The starting design is an antibody Fv that sits across strands and neighboring helices of the ribonuclease P protein component from a Saprospiraceae bacterium.

Target: MADLNLGSNQRLKHQKLIARLFKEGHSLFSYPFKLLWLPVESRSGSPFLFSVSIPKKTFPLAVQRNRLKRQTREAFRLQQLDIPEYPGRSVALMYIYVGKEAISYTSIDRSIRYLTKLLKKSIRKSNPPDV

Starting design: VH: QVQLVQSGAEVKKPGASVKVSCKASGYTFTSYKISWVRQAPGQGLEWMGVINGDGTTFYAQKLQGRVTMTTDTSTSTAYMELRSLRSDDTAVYYCARNLNQRLDVWGQGTTVTVSS VL: DIQMTQSPSSLSASVGDRVTITCRASEDVGVGLSWYQQKPGKAPKLLIYAASYLHTGVPSRFSGSGSGTDFTLTISSLQPEDFATYYCQQNMYQPTFGQGTKLEIK

In silico complex, binder last:
Amino acid sequence: MADLNLGSNQRLKHQKLIARLFKEGHSLFSYPFKLLWLPVESRSGSPFLFSVSIPKKTFPLAVQRNRLKRQTREAFRLQQLDIPEYPGRSVALMYIYVGKEAISYTSIDRSIRYLTKLLKKSIRKSNPPDV
Amino acid sequence: QVQLVQSGAEVKKPGASVKVSCKASGYTFTSYKISWVRQAPGQGLEWMGVINGDGTTFYAQKLQGRVTMTTDTSTSTAYMELRSLRSDDTAVYYCARNLNQRLDVWGQGTTVTVSS
Amino acid sequence: DIQMTQSPSSLSASVGDRVTITCRASEDVGVGLSWYQQKPGKAPKLLIYAASYLHTGVPSRFSGSGSGTDFTLTISSLQPEDFATYYCQQNMYQPTFGQGTKLEIK
């Protein structure tokens, strides 16, 4: 049975990798999210390293930010098997909330599903078939 | 050489619309995003939005509902349309190629003047 | 929106001077910050991206530093072609520019 839970080895915590994401990463958009992505060297065997950023100015209450983070993680967790792996690497993913207000889980899920479609297309474009 | 060439200056009345074109050359158009940035006279830069090579858009929240960005991949041209113009929309409008979140090549700018 | 505040708004300096311009974000933007140079009547030009990386073709006298909320652009030895207006931009969230810093010849 495939494990759909987000384990600690799937989380983007390494500061050097986060910095590389801003230096070299590609961006995709589906309001209210921006997604940064970059293939990176795998050290955990995980195909993805996941992070969520919620702006403190827009959402000053930690309970609001934590709920948005949990809902975004849940939506990603349910989609992760649809994302093709990058051969020999992990894909660093940072979901950035750019909306002014909190939205429903259904709307978060819709945006994450659409970003997953865009990411799949972008990975295939940047990773030509083996010859 | 990478180049973005924009359409000419426009004079409009309040309530009208304007559509600015941005023709790209010297690179694979669909591999990069195009961002739009404007600058009111004597003012700083204001980000308006971005369009991906696949036509997906993300607009500045204050312009949501008034702006439409499109592309024509057969002519390597991006378009920005701003509707329901006001006098405070008077600005120079720039397109720029978006490379990994940075604006590395800019068009020459298109002056749009909105006055009665 | 995330507000970007530049200091100073303008300054005068001589050729050869070391110049420092600061940019403060109202929100932690990590290293998602770029610097642009704009001369009158011209489109902006990219100088620095990801807080500290020099764009191709930009002279090495330009450098950027900082992370989080506080960022600095430094010109180590000012040249005549460096008199311009400088803008910071955060691009972690919905992109926003600072109000600009005008650098004039003394």

The prefixes H: and L: mark the binder's heavy and light chains, each numbered sequentially, and unprefixed residues belong to the target. All structures and binding changes here are computed, not measured.

On the heavy side, H:Lys33, H:Val50 and H:Phe58 gather around Phe29, while H:Gln101 hydrogen-bonds to Lys34. On the light side, L:Val31 and L:Met92 lie against Phe22, and L:Glu27 meets the loop from Pro55 to Lys57. This design is the first baseline, and any mutant that outperforms the baseline replaces it.

What does H:N52K do in CDR-H2, where the asparagine only grazes Phe29?

Prediction: Binding is predicted to be far weaker, and the mutant cannot be placed reliably on the target. A long, charged side chain may be unwelcome beside this aromatic ring.

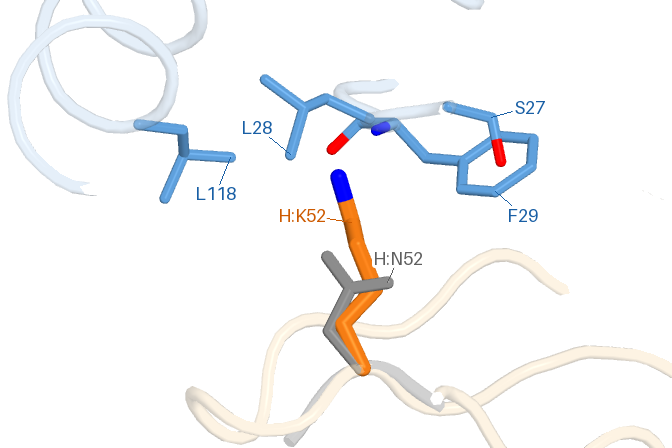
H:N52K overlaid on the baseline pose near Ser27, Leu28, Phe29 and Leu118, with the old side chain gray, the new one orange and target residues blue. The close-ups each come from a single predicted structure, whose polar contacts are dashed; the discussion ignores those that don't recur across predictions.

In CDR-L3, L:Asn91 hydrogen-bonds to Lys34 through its backbone. What follows from L:N91V?

Prediction: Predicted affinity rises, and L:Val91 enters the baseline. The backbone bond persists, while H:Phe58 loses contact with Tyr31. These contacts do not explain the gain, though a branched valine may steady the loop.

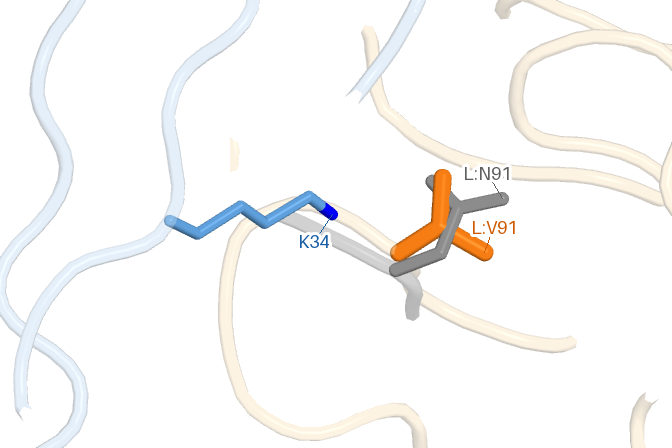
L:N91V beside Lys34.

How does the combination of H:N100S, L:Y49F and L:Y93N fare? H:Asn100 lies against Glu24 and Gly25 and bonds to the Glu24 backbone. The framework residue L:Tyr49 rests on Lys23, and L:Tyr93 hydrogen-bonds to Ser53 while covering Pro55 and Ile96.

Prediction: Predicted affinity falls steeply, and no dependable binding arrangement emerges. The loss cannot be assigned to any one substitution from this mutant alone.

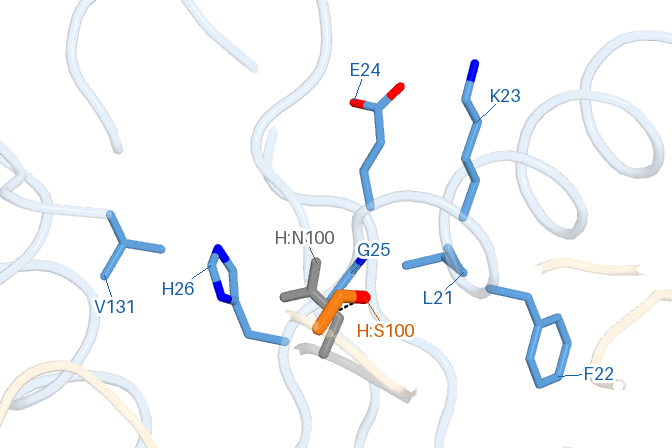
H:N100S with the target stretch from Leu21 to His26.

H:Asn52 brushes Leu28 in the current baseline. What if H:N52Y puts an aromatic ring there?

Prediction: The substitution is predicted to impair binding severely, leaving the binder's position uncertain. This baseline may be unable to accommodate the extra bulk.

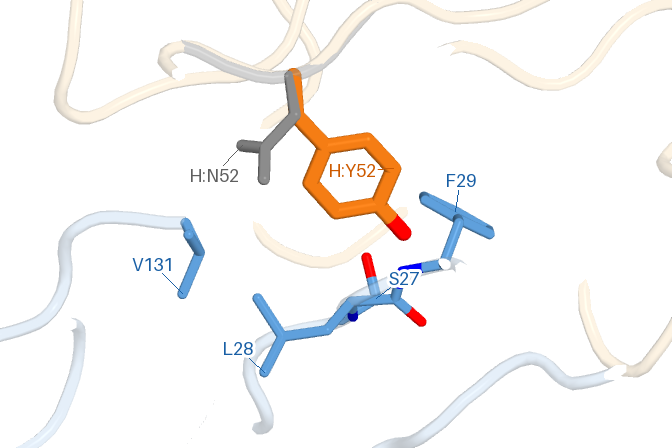
H:N52Y overlaid on the baseline pose near Ser27, Leu28 and Phe29.

What happens when L:Y93H exchanges one ring for another at the CDR-L3 position that touches Ser53, Pro55 and Ile96?

Prediction: Predicted binding is much weaker, with no trustworthy placement. Histidine is smaller and more polar, so it probably covers the proline and isoleucine less well. The same could apply to the asparagine tried here earlier.

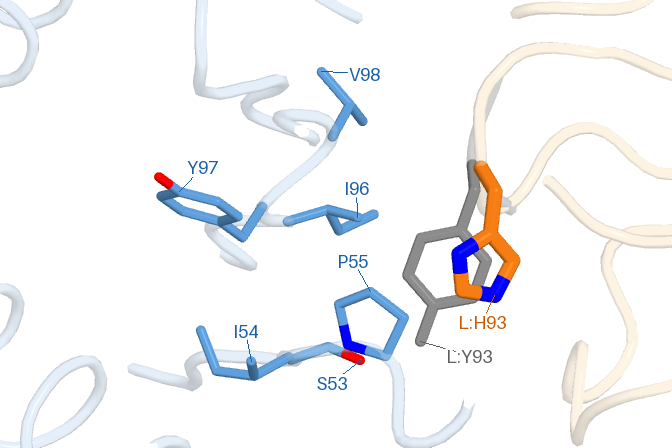
L:Y93H overlaid on the baseline pose near Ser53, Pro55, Ile96 and Val98.

L:Gly30 in CDR-L1 makes no lasting contact with the target. What does L:G30L change?

Prediction: Predicted affinity increases greatly, and L:Leu30 joins L:Val91 in the baseline. The leucine nestles against Ile18, Phe22 and Met94. It likely buries a hydrophobic patch between helix and strand that glycine, lacking a side chain, cannot reach.

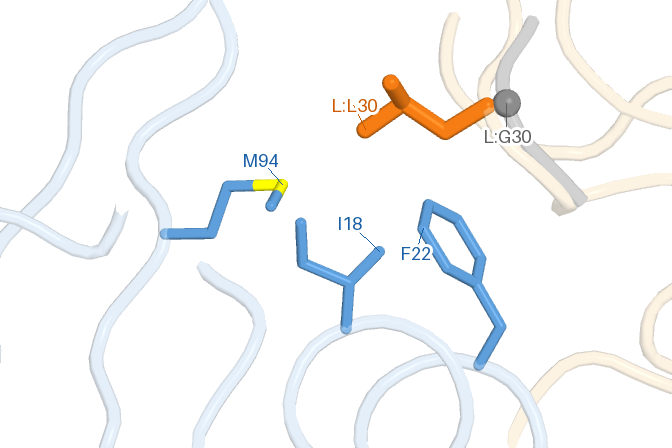
L:G30L with Ile18, Phe22 and Met94.

L:Val91 holds Lys34 by a backbone hydrogen bond. How does L:V91Q, with its longer, polar side chain, compare?

Prediction: There is a large fall in predicted affinity, although the bond survives. Since valine outperforms both asparagine and glutamine, a compact nonpolar residue may support the binder's own structure here.

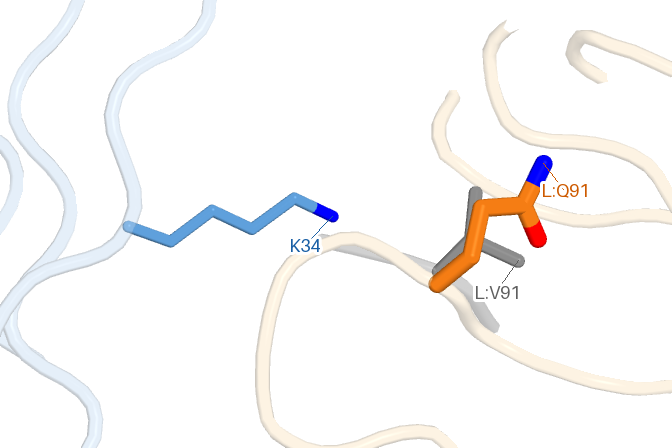
L:V91Q beside Lys34.

In CDR-L2, L:Tyr53 leans on Lys23. What is the effect of removing its ring with L:Y53N?

Prediction: Predicted binding is about the same, so the tyrosine stays. Asparagine still reaches Lys23, and a salt bridge appears elsewhere between L:Asp1 and Lys100. The ring seems dispensable for this contact.

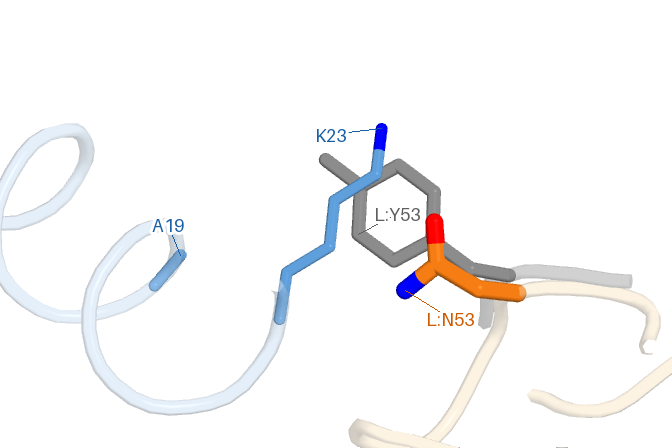
L:Y53N near Ala19 and Lys23.

With L:Leu30 in place, H:Asn52 has no consistent partner on the target. What does H:N52Y do on this baseline?

Prediction: Predicted affinity hardly moves, and the mutant is set aside. The tyrosine lies along Ser27, Leu28 and Phe29 and hydrogen-bonds to Ser27. H:Thr56 gains contact with Phe29, and L:Tyr93 gains a backbone bond to Lys34. However, H:Lys33 and H:Val50 both leave Phe29, and H:Lys33 loses its bond to the Ser27 backbone, so gains and losses may cancel. Only L:Leu30 distinguishes this mutant from the earlier H:N52Y, suggesting that a firmer light-chain anchor makes the ring tolerable.

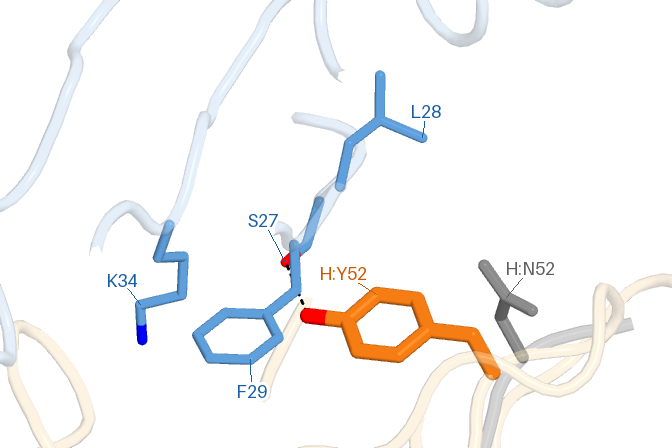
H:N52Y with Ser27, Leu28, Phe29 and Lys34.

L:Val29 in CDR-L1 has only glancing contact with Phe22. What comes of enlarging it through L:V29L?

Prediction: Predicted binding is far weaker. Leucine makes the same marginal contact, so the interface offers no explanation. Its different shape might disturb the loop that presents L:Leu30.

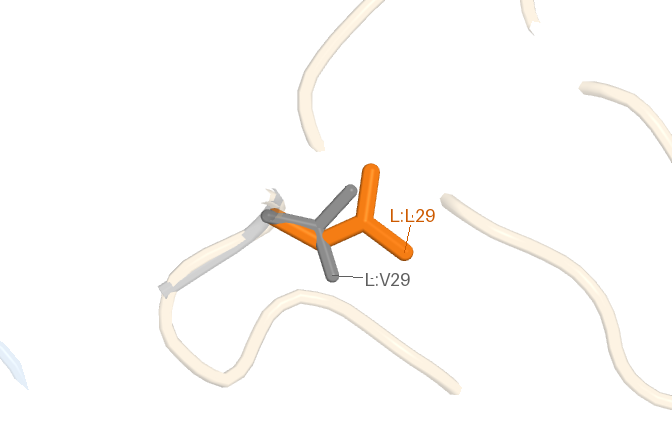
L:V29L, with no target residue close enough to be drawn.

What results from making H:N100S, L:Y53L and L:V91T together, where the old residues contact Glu24, Lys23 and Lys34 respectively?

Prediction: Predicted affinity decreases. Each position keeps its partner, and the serine adds a hydrogen bond to the Gly25 backbone. L:Glu27 gains packing against Lys57, while L:Ala50 parts from Lys23. A cost from polar threonine would fit the pattern at L:91, but this mutant does not isolate it.

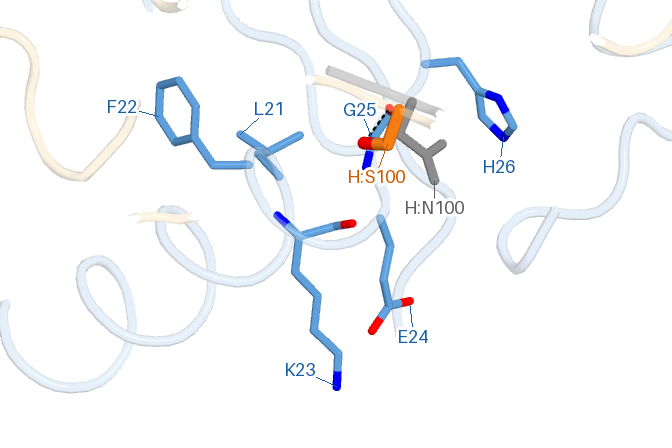
H:N100S alongside target residues Leu21 through His26.

Does it matter if L:Y53F removes just the hydroxyl from the tyrosine resting on Lys23?

Prediction: Predicted binding is essentially unchanged, and the baseline stands. Phenylalanine keeps the contact, so the hydroxyl appears to contribute little.

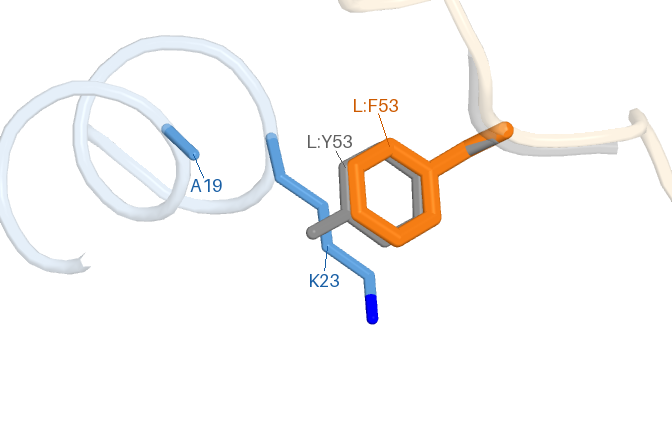
L:Y53F near Ala19 and Lys23.

What do H:K33H, H:N52Y and L:Q94T do in combination? H:Lys33 in CDR-H1 hydrogen-bonds to Ser27 and lies against Phe29, H:Asn52 lacks a stable contact, and L:Gln94 just skims Val98.

Prediction: Predicted binding is stronger, and all three substitutions enter the baseline. H:His33 keeps only the bond to the Ser27 backbone, H:Tyr52 covers Ser27, Leu28 and Phe29, and L:Thr94 remains peripheral. H:Val50 leaves Phe29, but H:Asp54 now meets Leu118, and the backbones of L:Ser26 and L:Tyr93 bond to Lys57 and Lys34 respectively. Because H:N52Y alone is neutral on the same baseline, the gain seems to need at least one companion. Perhaps histidine fits beside the ring better than lysine does.

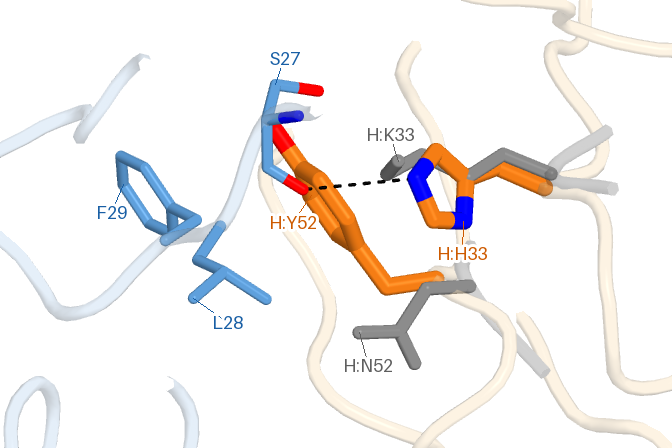
H:K33H and H:N52Y with Ser27, Leu28 and Phe29.

H:Thr30 in CDR-H1 scarcely reaches Lys125. What does the much larger side chain of H:T30W bring?

Prediction: Predicted affinity holds about level, so the threonine remains. Tryptophan engages Lys125 just as faintly, probably because this edge offers no pocket for it.

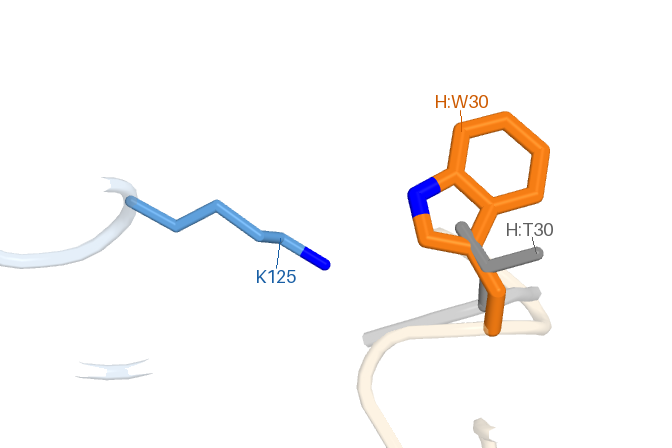
H:T30W beside Lys125.

H:Asn100 in CDR-H3 now sits loosely along the stretch from Phe22 to His26. How does a negative charge, introduced by H:N100D, affect things?

Prediction: Predicted binding stays much the same, and the substitution is not kept. Aspartate settles against His26 and Ser27 and bonds to the Ser27 backbone, while H:Gln101 gains contact with Phe22. Yet H:His33 loses its bond to Ser27, and L:Met92 and L:Tyr93 lose theirs to Lys34. The exchange appears to be an even one.

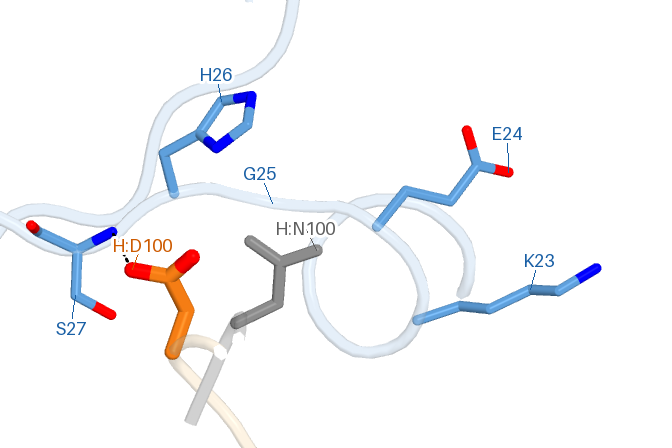
H:N100D with target residues Lys23 through Ser27.

What happens with H:Y52K, H:T57S and L:G32S together? H:Tyr52 spans Ser27 to Phe29, whereas H:Thr57 only brushes Phe29 and L:Gly32 only brushes Phe22.

Prediction: The combination is predicted to impair binding greatly, and its position on the target is unresolved. Lysine at H:52 is a plausible cause, given its earlier result alone, but either serine could contribute.

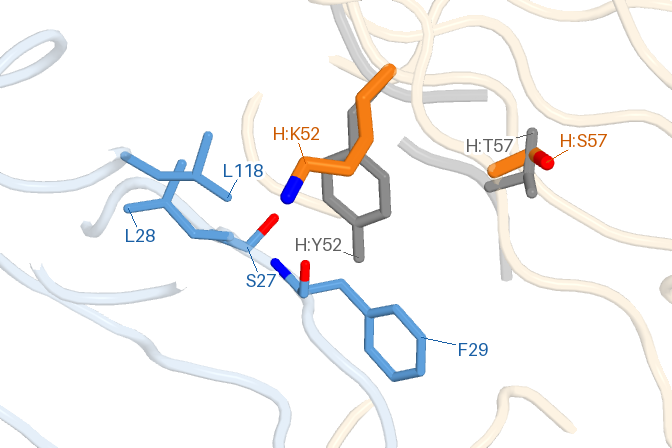
H:Y52K and H:T57S overlaid on the baseline pose near Ser27, Leu28, Phe29 and Leu118.

The best design overall carries H:K33H, H:N52Y, L:G30L, L:N91V and L:Q94T, and its predicted binding is far stronger than that of the starting design.

Final design: VH: QVQLVQSGAEVKKPGASVKVSCKASGYTFTSYHISWVRQAPGQGLEWMGVIYGDGTTFYAQKLQGRVTMTTDTSTSTAYMELRSLRSDDTAVYYCARNLNQRLDVWGQGTTVTVSS VL: DIQMTQSPSSLSASVGDRVTITCRASEDVLVGLSWYQQKPGKAPKLLIYAASYLHTGVPSRFSGSGSGTDFTLTISSLQPEDFATYYCQQVMYTPTFGQGTKLEIK

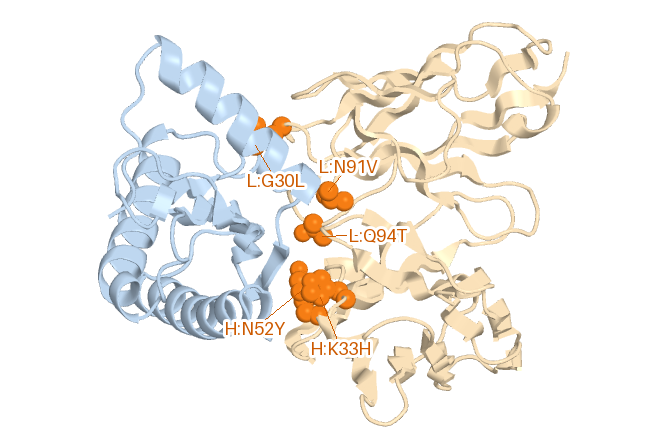
The final complex, with the target pale blue, the binder pale orange and the side chains that differ from the start as orange spheres.

What, then, does this target want from a binder? The predictions favor covering its hydrophobic surfaces. Leucine at L:30, against Ile18, Phe22 and Met94, gives the clearest gain, and tyrosine at L:93 suits Pro55, Ile96 and Val98. Around Phe29, where H:Thr56 and H:Phe58 also sit, the favored arrangement has tyrosine at H:52, as part of a set with H:His33 and L:Thr94 and with L:Leu30 already present. Between these surfaces, Lys34 is held by H:Gln101 and the CDR-L3 backbone, and compact, nonpolar valine is the best residue tried at L:91.

The predictions argue against lysine at H:52, amide side chains at L:91, smaller polar residues at L:93 and leucine at L:29. They are largely indifferent to the single substitutions tried at L:53, H:30 and H:100, where contacts stay the same, stay faint or are traded for others.